The target is NrdH-redoxin, a bacterial protein.

Target sequence: MNDLVYPKILMYSRSFCSDCVRSKAFLDNNNIPYTEINILEDTKAQEKVISLNNGRATVPTIIINNSQKKIILSEPTDAELAKAISKLSLD

Starting nanobody, numbered sequentially along the chain: EVQLVESGGGLVQTGDSLRLSCAASGSTFLILAMAWFRQAPGKQRELVARVIYEEGTDYADFAKVRFTISRDTAKQTVYLQMSSLRPEDTAVYYCAVVEAIHRYWGQGTQVTVSS

A model of the two together, with the target as the first chain:
């Protein structure tokens, strides 16, 4: 049985996505681990992103979760991303 | 590894003010958030206030009017200015810091408010 690493961060992304590059740079520069799934290479991931975004394949879509709560962000600013991470790390 | 040193607690009377300080040291990466929590005897630890990257702040409902959180980024220090203190504010106050996805806690500082 897998234990959750808190918070866990999953990014749905694609090629040629400037907002994806910005969010990845923020996470990388601050040593914040995440899993990236390129929706152009994973049909199920693309379907998931579309279901989360009212029919649009909006990227980056970032899911942040801990054992109690989940926050889903679509095209967040670095401040919005940091706020979500800090809330779930402090929760 | 982040280390936290809290100060400023003590025994005060109803209506008094106190300023808590928490200095962080040893960070390698950006501190994404700094926060104050409190725990009264027999109760769960609860958020008082937090300061988030690029100066966002959140307050618990009980703290919105009487407490102010602030951050001195150069000193990596977070403050909690508490005004109009009441006996129900009596608790151990804990500093918390988020660096990357790691959460660090201070040892706590006692605040006691007498009638």
């Amino acid at each position: 049985m897998n234990d959750l690493v808190y918070p866990k961060i999953l990014m749905y992304s694609r090629s040629f996505c400037s907002d994806c590059v910005r969010s990845k740079a923020f996470l990388d520069n601050n040593n914040i681990p995440y899993t990236e799934i390129n929706i152009l290479e994973d049909t199920k991931a693309q379907e998931k992103v579309i279901s989360l975004n009212n029919g649009r394949a909006t990227v980056p879509t970032i899911i942040i979760n801990n054992s109690q709560k989940k926050i889903i962000l679509s095209e967040p600013t670095d401040a919005e991303l940091a706020k979500a991470i800090s809330k779930l790390s402090l929760d | 590894e982040v280390q936290l040193v809290e100060s400023g607690g003590g025994l005060v009377q109803t209506g008094d003010s106190l300023r808590l300080s928490c200095a962080a040291s040893g960070s390698t990466f950006l501190i994404l958030a700094m926060a104050w929590f409190r725990q009264a005897p027999g109760k769960q630890r609860e958020l008082v206030a937090r300061v988030i990257y690029e100066e966002g702040t959140d307050y618990a409902d009980f703290a919105k009017v009487r407490f102010t959180i602030s951050r001195d980024t150069a000193k990596q220090t977070v403050y909690l200015q508490m005004s109009s203190l009441r006996p129900e504010d009596t608790a151990v106050y804990y500093c918390a810091v988020v660096e990357a996805i790691h959460r660090y806690w201070g040892q706590g500082t006692q605040v006691t408010v007498s009638s």

All the structures and binding effects described here are computed, and none has been measured.

## Mutant 1: positions 30 and 100

With L30→S/A100→F, computed binding drops sharply, and the starting design remains the template. Originally, L30 in CDR1 rests against the target's N30, while A100 in CDR3 only grazes N30, N31, I32 and I85. The mutant cannot be placed reliably, so there are no new contacts to inspect. A phenyl ring may be too large where a methyl group already reaches the target, but the two substitutions cannot be separated here.

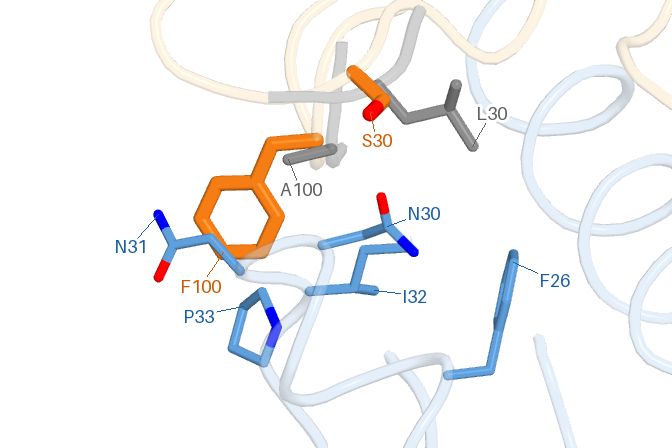
A100→F and L30→S laid onto the earlier design's pose near target N30, N31 and I32, with old side chains gray, new ones orange and target residues blue. Dashes in these pictures mark polar contacts in a single prediction; the text goes by what most predictions agree on, which may be fewer bonds.

## Mutant 2: positions 58 and 98

D58→Y/V98→M also sends computed binding far down. In the template, D58 of CDR2 just brushes the target's K87, and V98 of CDR3 sits against S89 and L90. The mutant has no dependable binding mode. Methionine could overfill the space that valine occupies, and tyrosine removes a negative charge near a lysine; either might contribute.

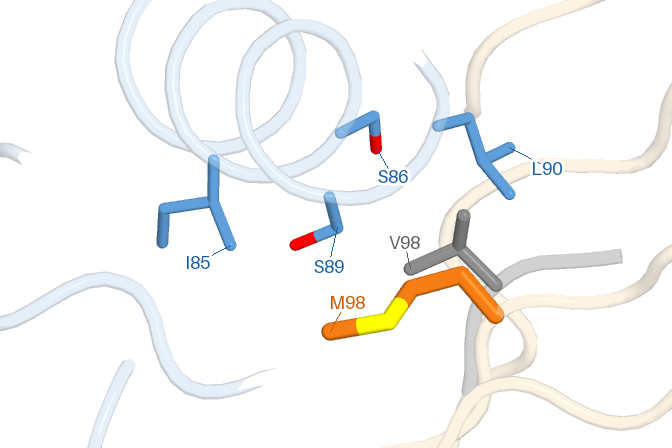
V98→M with target I85, S86, S89 and L90.

## Mutant 3: positions 30, 52 and 53

The triple substitution L30→R/I52→L/Y53→S brings a large fall in computed binding. Besides L30's contact with target N30, it disturbs two CDR2 contacts: I52 with K83, and Y53 with F26, A79 and A82. Serine cannot cover that nonpolar helical surface as an aromatic ring does, which makes it a plausible culprit. With three changes and no trustworthy pose, that remains an inference.

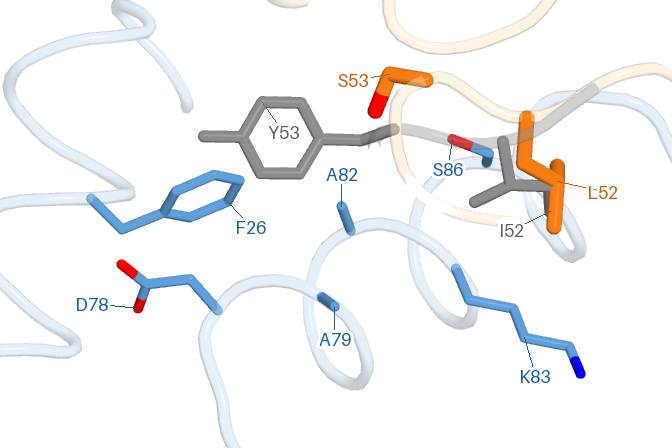
I52→L and Y53→S with target F26, A79, A82 and K83.

## Mutant 4: positions 30 and 103

L30→H/R103→V leaves computed binding about where it was, and the template is kept. Histidine adds hydrogen bonds to the target's N29 backbone and N31 side chain while still touching N30. In CDR3, valine lies against S89 and L90 but gives up arginine's hydrogen bond to the S89 backbone. Elsewhere, the binder's F29 and A35 lose their contacts, while L32 and I52 gain some. The gains and losses may simply cancel.

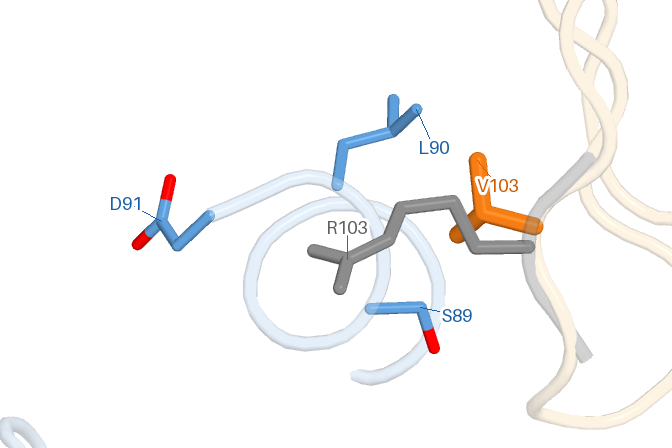
R103→V with target S89, L90 and D91.

## Mutant 5: positions 29 and 52

Computed binding goes up with F29→G/I52→V, and this mutant becomes the template. F29 in CDR1 had leaned on the target's N30 and N31, whereas glycine makes no lasting contact. V52 keeps isoleucine's contact with K83 and adds A82.

CDR3 adjusts too: A100 settles against target I32, and the hydrogen bond to S89 now comes from the backbone of I101 instead of from R103. Trimming two side chains may let the loops seat better, although neither substitution can take the credit alone.

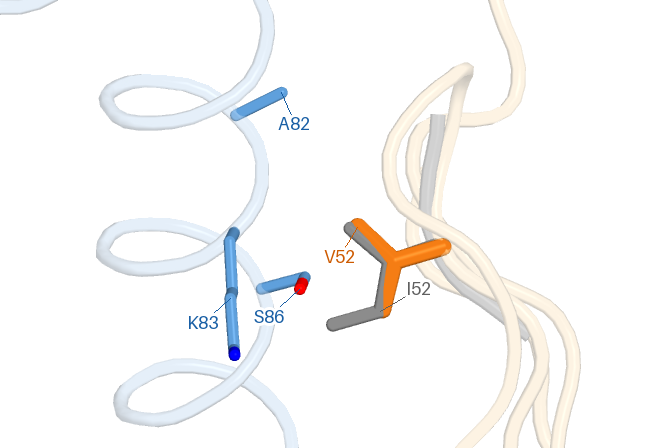
I52→V with target A82, K83 and S86.

## Mutant 6: positions 53 and 101

Y53→I/I101→W lowers computed binding steeply. The template's Y53 covers target F26 and A82. Its I101, in CDR3, nestles against V5, Y6, P7 and P33 and holds S89 through a backbone hydrogen bond. No convincing pose emerges for the mutant. Tryptophan may be too bulky for that site, and isoleucine may be a poor replacement for a flat ring beside F26.

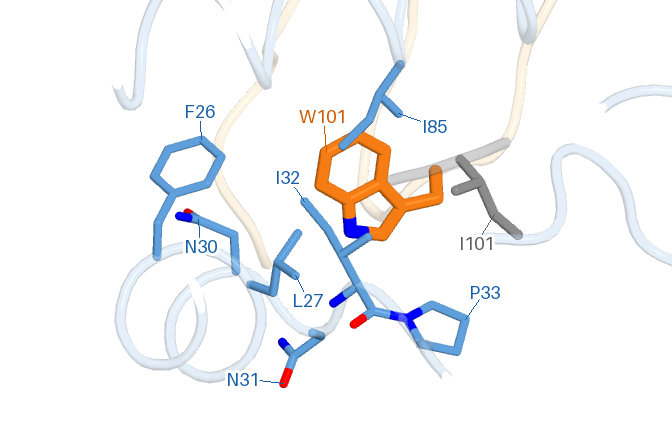
I101→W laid onto the earlier design's pose, with target F26, I32, P33 and I85.

## Mutant 7: positions 54 and 101

For E54→V/I101→K, computed binding is again far below the template's, and the pose is uncertain. E54 in CDR2 had only skimmed the target's A79, so it has little contact to lose. The likelier problem is lysine, which would bring a charge into the largely nonpolar patch of target V5, Y6, P7 and P33 that isoleucine occupies.

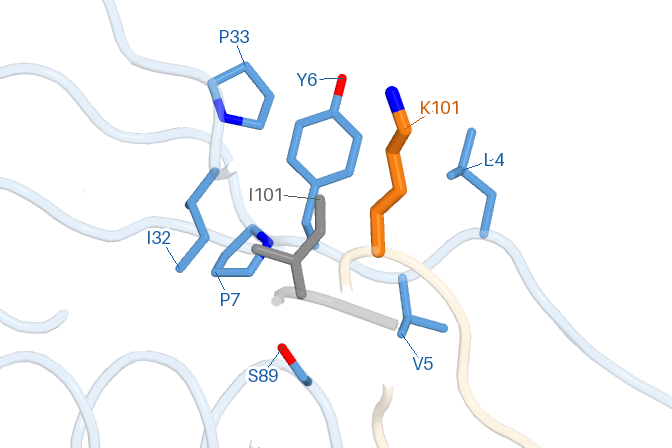
I101→K with target V5, Y6, P7 and P33.

## Mutant 8: positions 32 and 101

The conservative pair L32→V/I101→L takes computed binding down, so neither is kept. In CDR1, the shorter valine still touches the target's A82 and I85 but no longer reaches its I32. L101 preserves the backbone hydrogen bond to S89 and stays on P7 and P33, while trading V5 and Y6 for I9, I32 and I85. The binder's H102 picks up Y6, and V98 loses S86. Both positions remain hydrophobic, which suggests that side-chain shape matters at one or both.

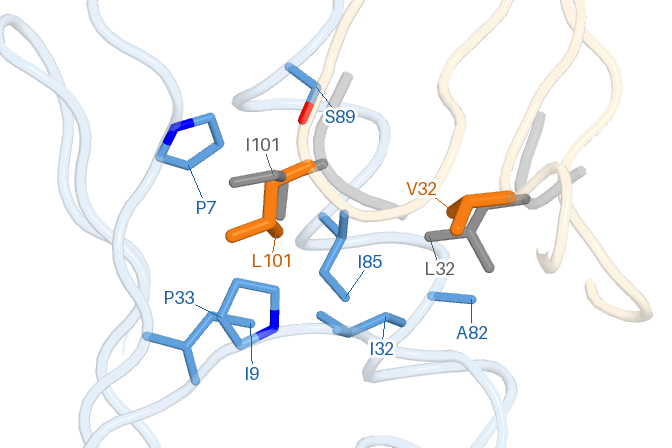
I101→L and L32→V with target P7, I9, I32, P33, A82 and I85.

## Mutant 9: positions 30, 52 and 100

Computed binding declines with L30→S/V52→I/A100→S. S30 touches target N30 as leucine did, and I52 meets the same A82 and K83 as valine. The clearest change is at binder position 100, where a nonpolar contact with target I32 gives way to a hydrogen bond to the N31 backbone. That bond may not repay the cost of taking a hydroxyl out of water, though the extra bulk at 52 could also matter.

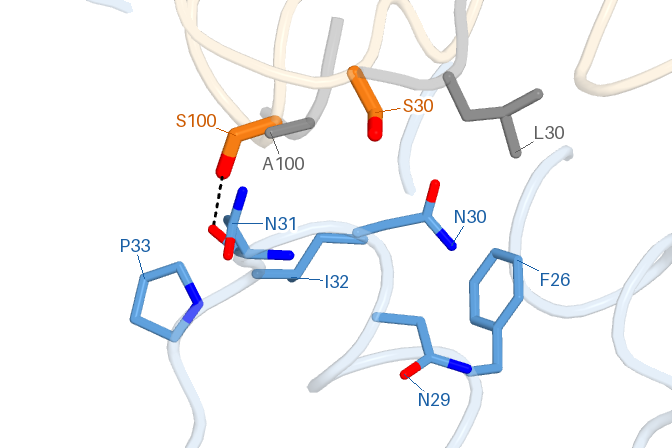
A100→S and L30→S with target N30, N31 and I32.

## Mutant 10: positions 52 and 53

V52→I/Y53→P produces a severe drop in computed binding and leaves no reliable pose. The template's V52 lies on target A82 and K83, and Y53 on F26 and A82. Isoleucine at 52 was compatible with a defined pose in the starting design and in mutant 9, so suspicion falls on proline. It removes the aromatic ring and constrains the CDR2 backbone.

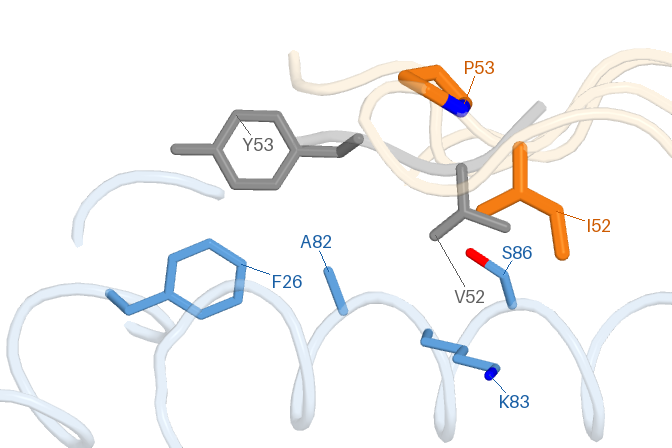
V52→I and Y53→P with target F26, A82, K83 and S86.

## Mutant 11: positions 30, 54 and 55

With L30→S/E54→L/E55→V, computed binding rises, and all three substitutions enter the template. S30 stays against the target's N30 and now hydrogen bonds to it. In CDR2, E54 had scarcely reached A79 and E55 had no persistent contact. Now L54 lies across F26, D78 and A79, and V55 rests on A79 and K83. The binder's L32 and V52 also gain S86, which V98 loses, and H102 gains Y6.

Replacing the glutamates plausibly extends the nonpolar interface and removes negative charge near target D78. Serine at 30 also appeared in mutants 1 and 9, so its company there probably explains those losses.

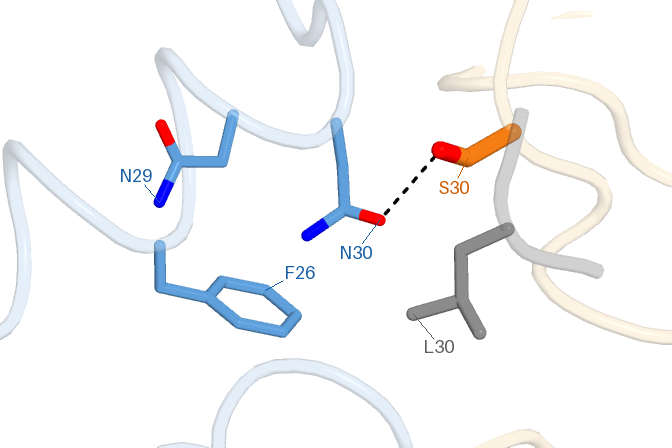
L30→S with target F26, N29 and N30.

## Mutant 12: positions 32 and 100

L32→F/A100→I cuts computed binding heavily. In the template, L32 fits against target A82, I85 and S86, and A100 against target I32. Both replacements are larger, and the mutant finds no well-defined pose, so crowding is a reasonable guess. Together with mutant 1, this hints that position 100 has little spare room.

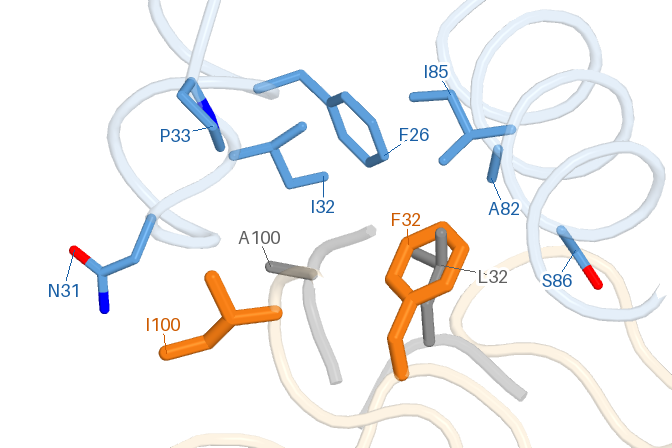
L32→F and A100→I with target I32, A82, I85 and S86.

## Mutant 13: positions 28 and 103

Computed binding falls a long way with T28→D/R103→F, and the pose becomes unreliable. T28 in CDR1 is at the fringe of the interface, just reaching target N31. R103 runs along S89 and L90 and hydrogen bonds to the backbone of the terminal D91. Phenylalanine cannot make that bond, but neither can the valine tolerated in mutant 4. Ring bulk or the new charge at 28 may be responsible; the contacts do not settle it.

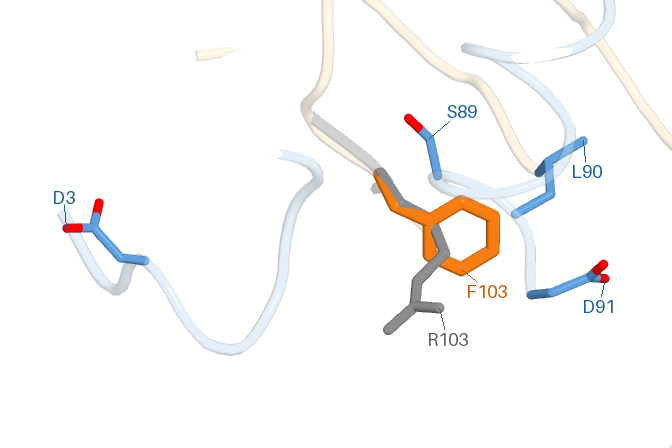
R103→F with target S89, L90 and D91.

## Mutant 14: positions 52 and 54

Exchanging the two side chains, V52→L/L54→V, drives computed binding far down. The template has V52 against target A82 and S86, and L54 spanning F26, D78 and A79. Without a credible mutant pose, we can only infer that leucine crowds the helix at 52, that valine falls short at 54, or both. The composition is unchanged, so placement evidently counts.

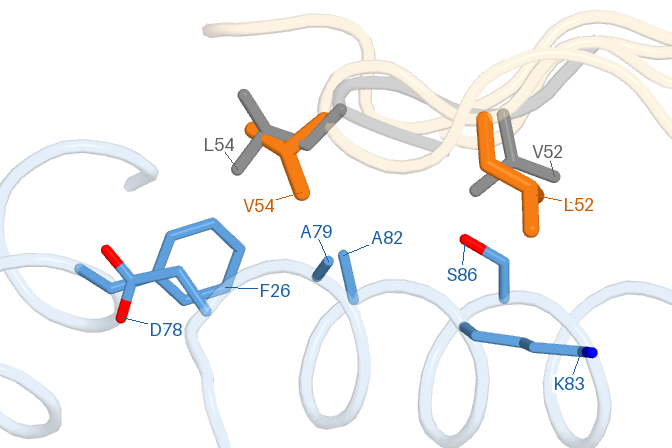
L54→V and V52→L with target F26, D78, A79, A82 and S86.

## Mutant 15: positions 30, 32 and 52

S30→T/L32→I/V52→I weakens computed binding. Threonine preserves serine's hydrogen bond to target N30, and I52 keeps A82 and S86 while adding K83. The conspicuous loss is at binder position 32, where isoleucine touches the target's I32 but lets go of A82, I85 and S86. As in mutant 8, a side chain that branches near the backbone may fit here less well than leucine.

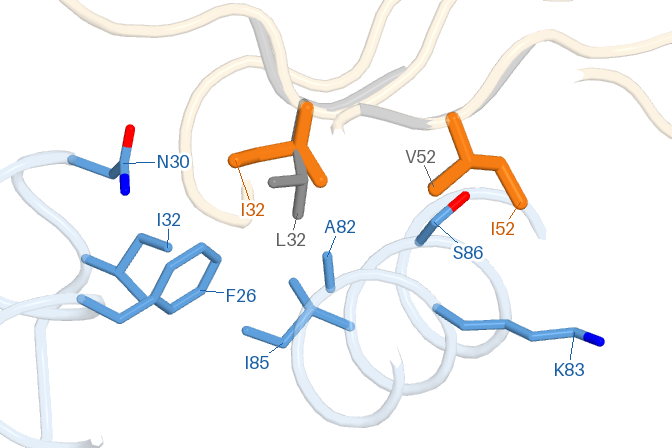
L32→I and V52→I with target I32, A82, K83, I85 and S86.

## Mutant 16: positions 55 and 98

V55→I/V98→A causes a large loss of computed binding, with no dependable pose. V55 had been resting on target A79 and K83, and V98 on S89 and L90. Alanine could leave a gap beside L90, while isoleucine could crowd the helix. Both the larger and the smaller residue tried at 98 accompany steep losses, though each came with a second substitution.

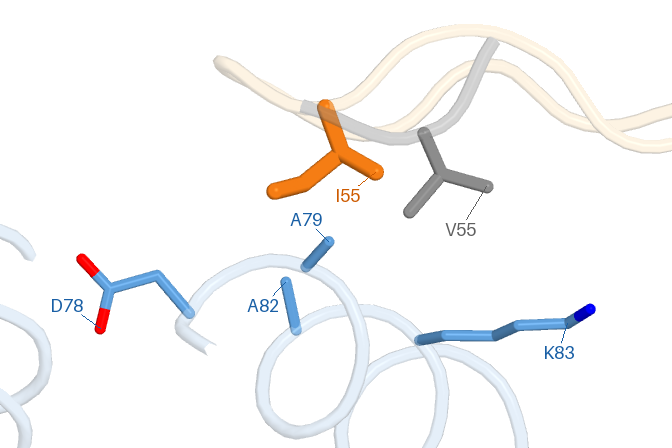
V55→I with target D78, A79, A82 and K83.

## Mutant 17: positions 58 and 102

Computed binding goes up with D58→E/H102→R, and both substitutions are kept. In the template, D58 has no stable target contact. Glutamate, longer by a methylene, forms a salt bridge with target K83. In CDR3, arginine lies against Y6 as histidine did. The salt bridge is the more visible explanation, although arginine may also suit the aromatic ring better.

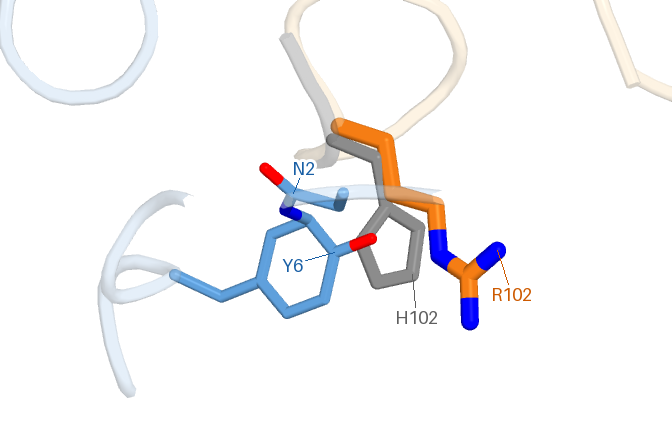
H102→R with target N2 and Y6.

## The final design

Mutant 17 is the best design overall, with computed binding far above the start and a confidently predicted interface. It carries F29→G/L30→S/I52→V/E54→L/E55→V/D58→E/H102→R.

Final sequence: EVQLVESGGGLVQTGDSLRLSCAASGSTGSILAMAWFRQAPGKQRELVARVVYLVGTEYADFAKVRFTISRDTAKQTVYLQMSSLRPEDTAVYYCAVVEAIRRYWGQGTQVTVSS

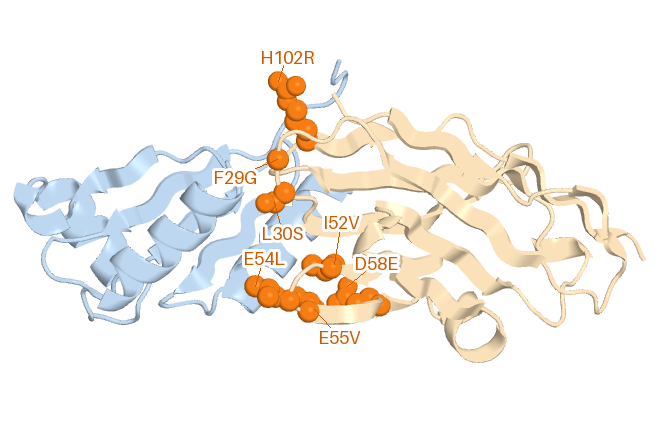
The whole final complex, with the target pale blue, the binder pale orange and the side chains that differ from the start as orange spheres.

## What this target wants

The predictions favor closely fitted nonpolar side chains along the target's C-terminal helix and neighboring F26. In CDR2, that means a compact valine at 52 against A82 and S86, an aromatic at 53 on F26, leucine at 54 over F26, D78 and A79, and valine at 55 on A79 and K83. The binder's L32 bridges target I32, A82 and I85, while A35, framework F37 and V98 gather around L90. In CDR3, a small alanine at 100 suits target I32, and isoleucine at 101 suits Y6, P7 and P33, with its backbone bonded to S89.

Around this core, the models favor a small hydrogen-bonding residue at 30 for target N30, glutamate at 58 for K83, and arginines at 102 and 103 for Y6 and the C-terminal backbone. A side chain at 29 appears dispensable.

Since every mutant combines substitutions, the cautions are inferences. The predictions argue against extra bulk at 52 or 100, replacing leucine at 32, losing the ring at 53, resizing 98, putting a charge or large ring at 101, and keeping both glutamates at 54 and 55.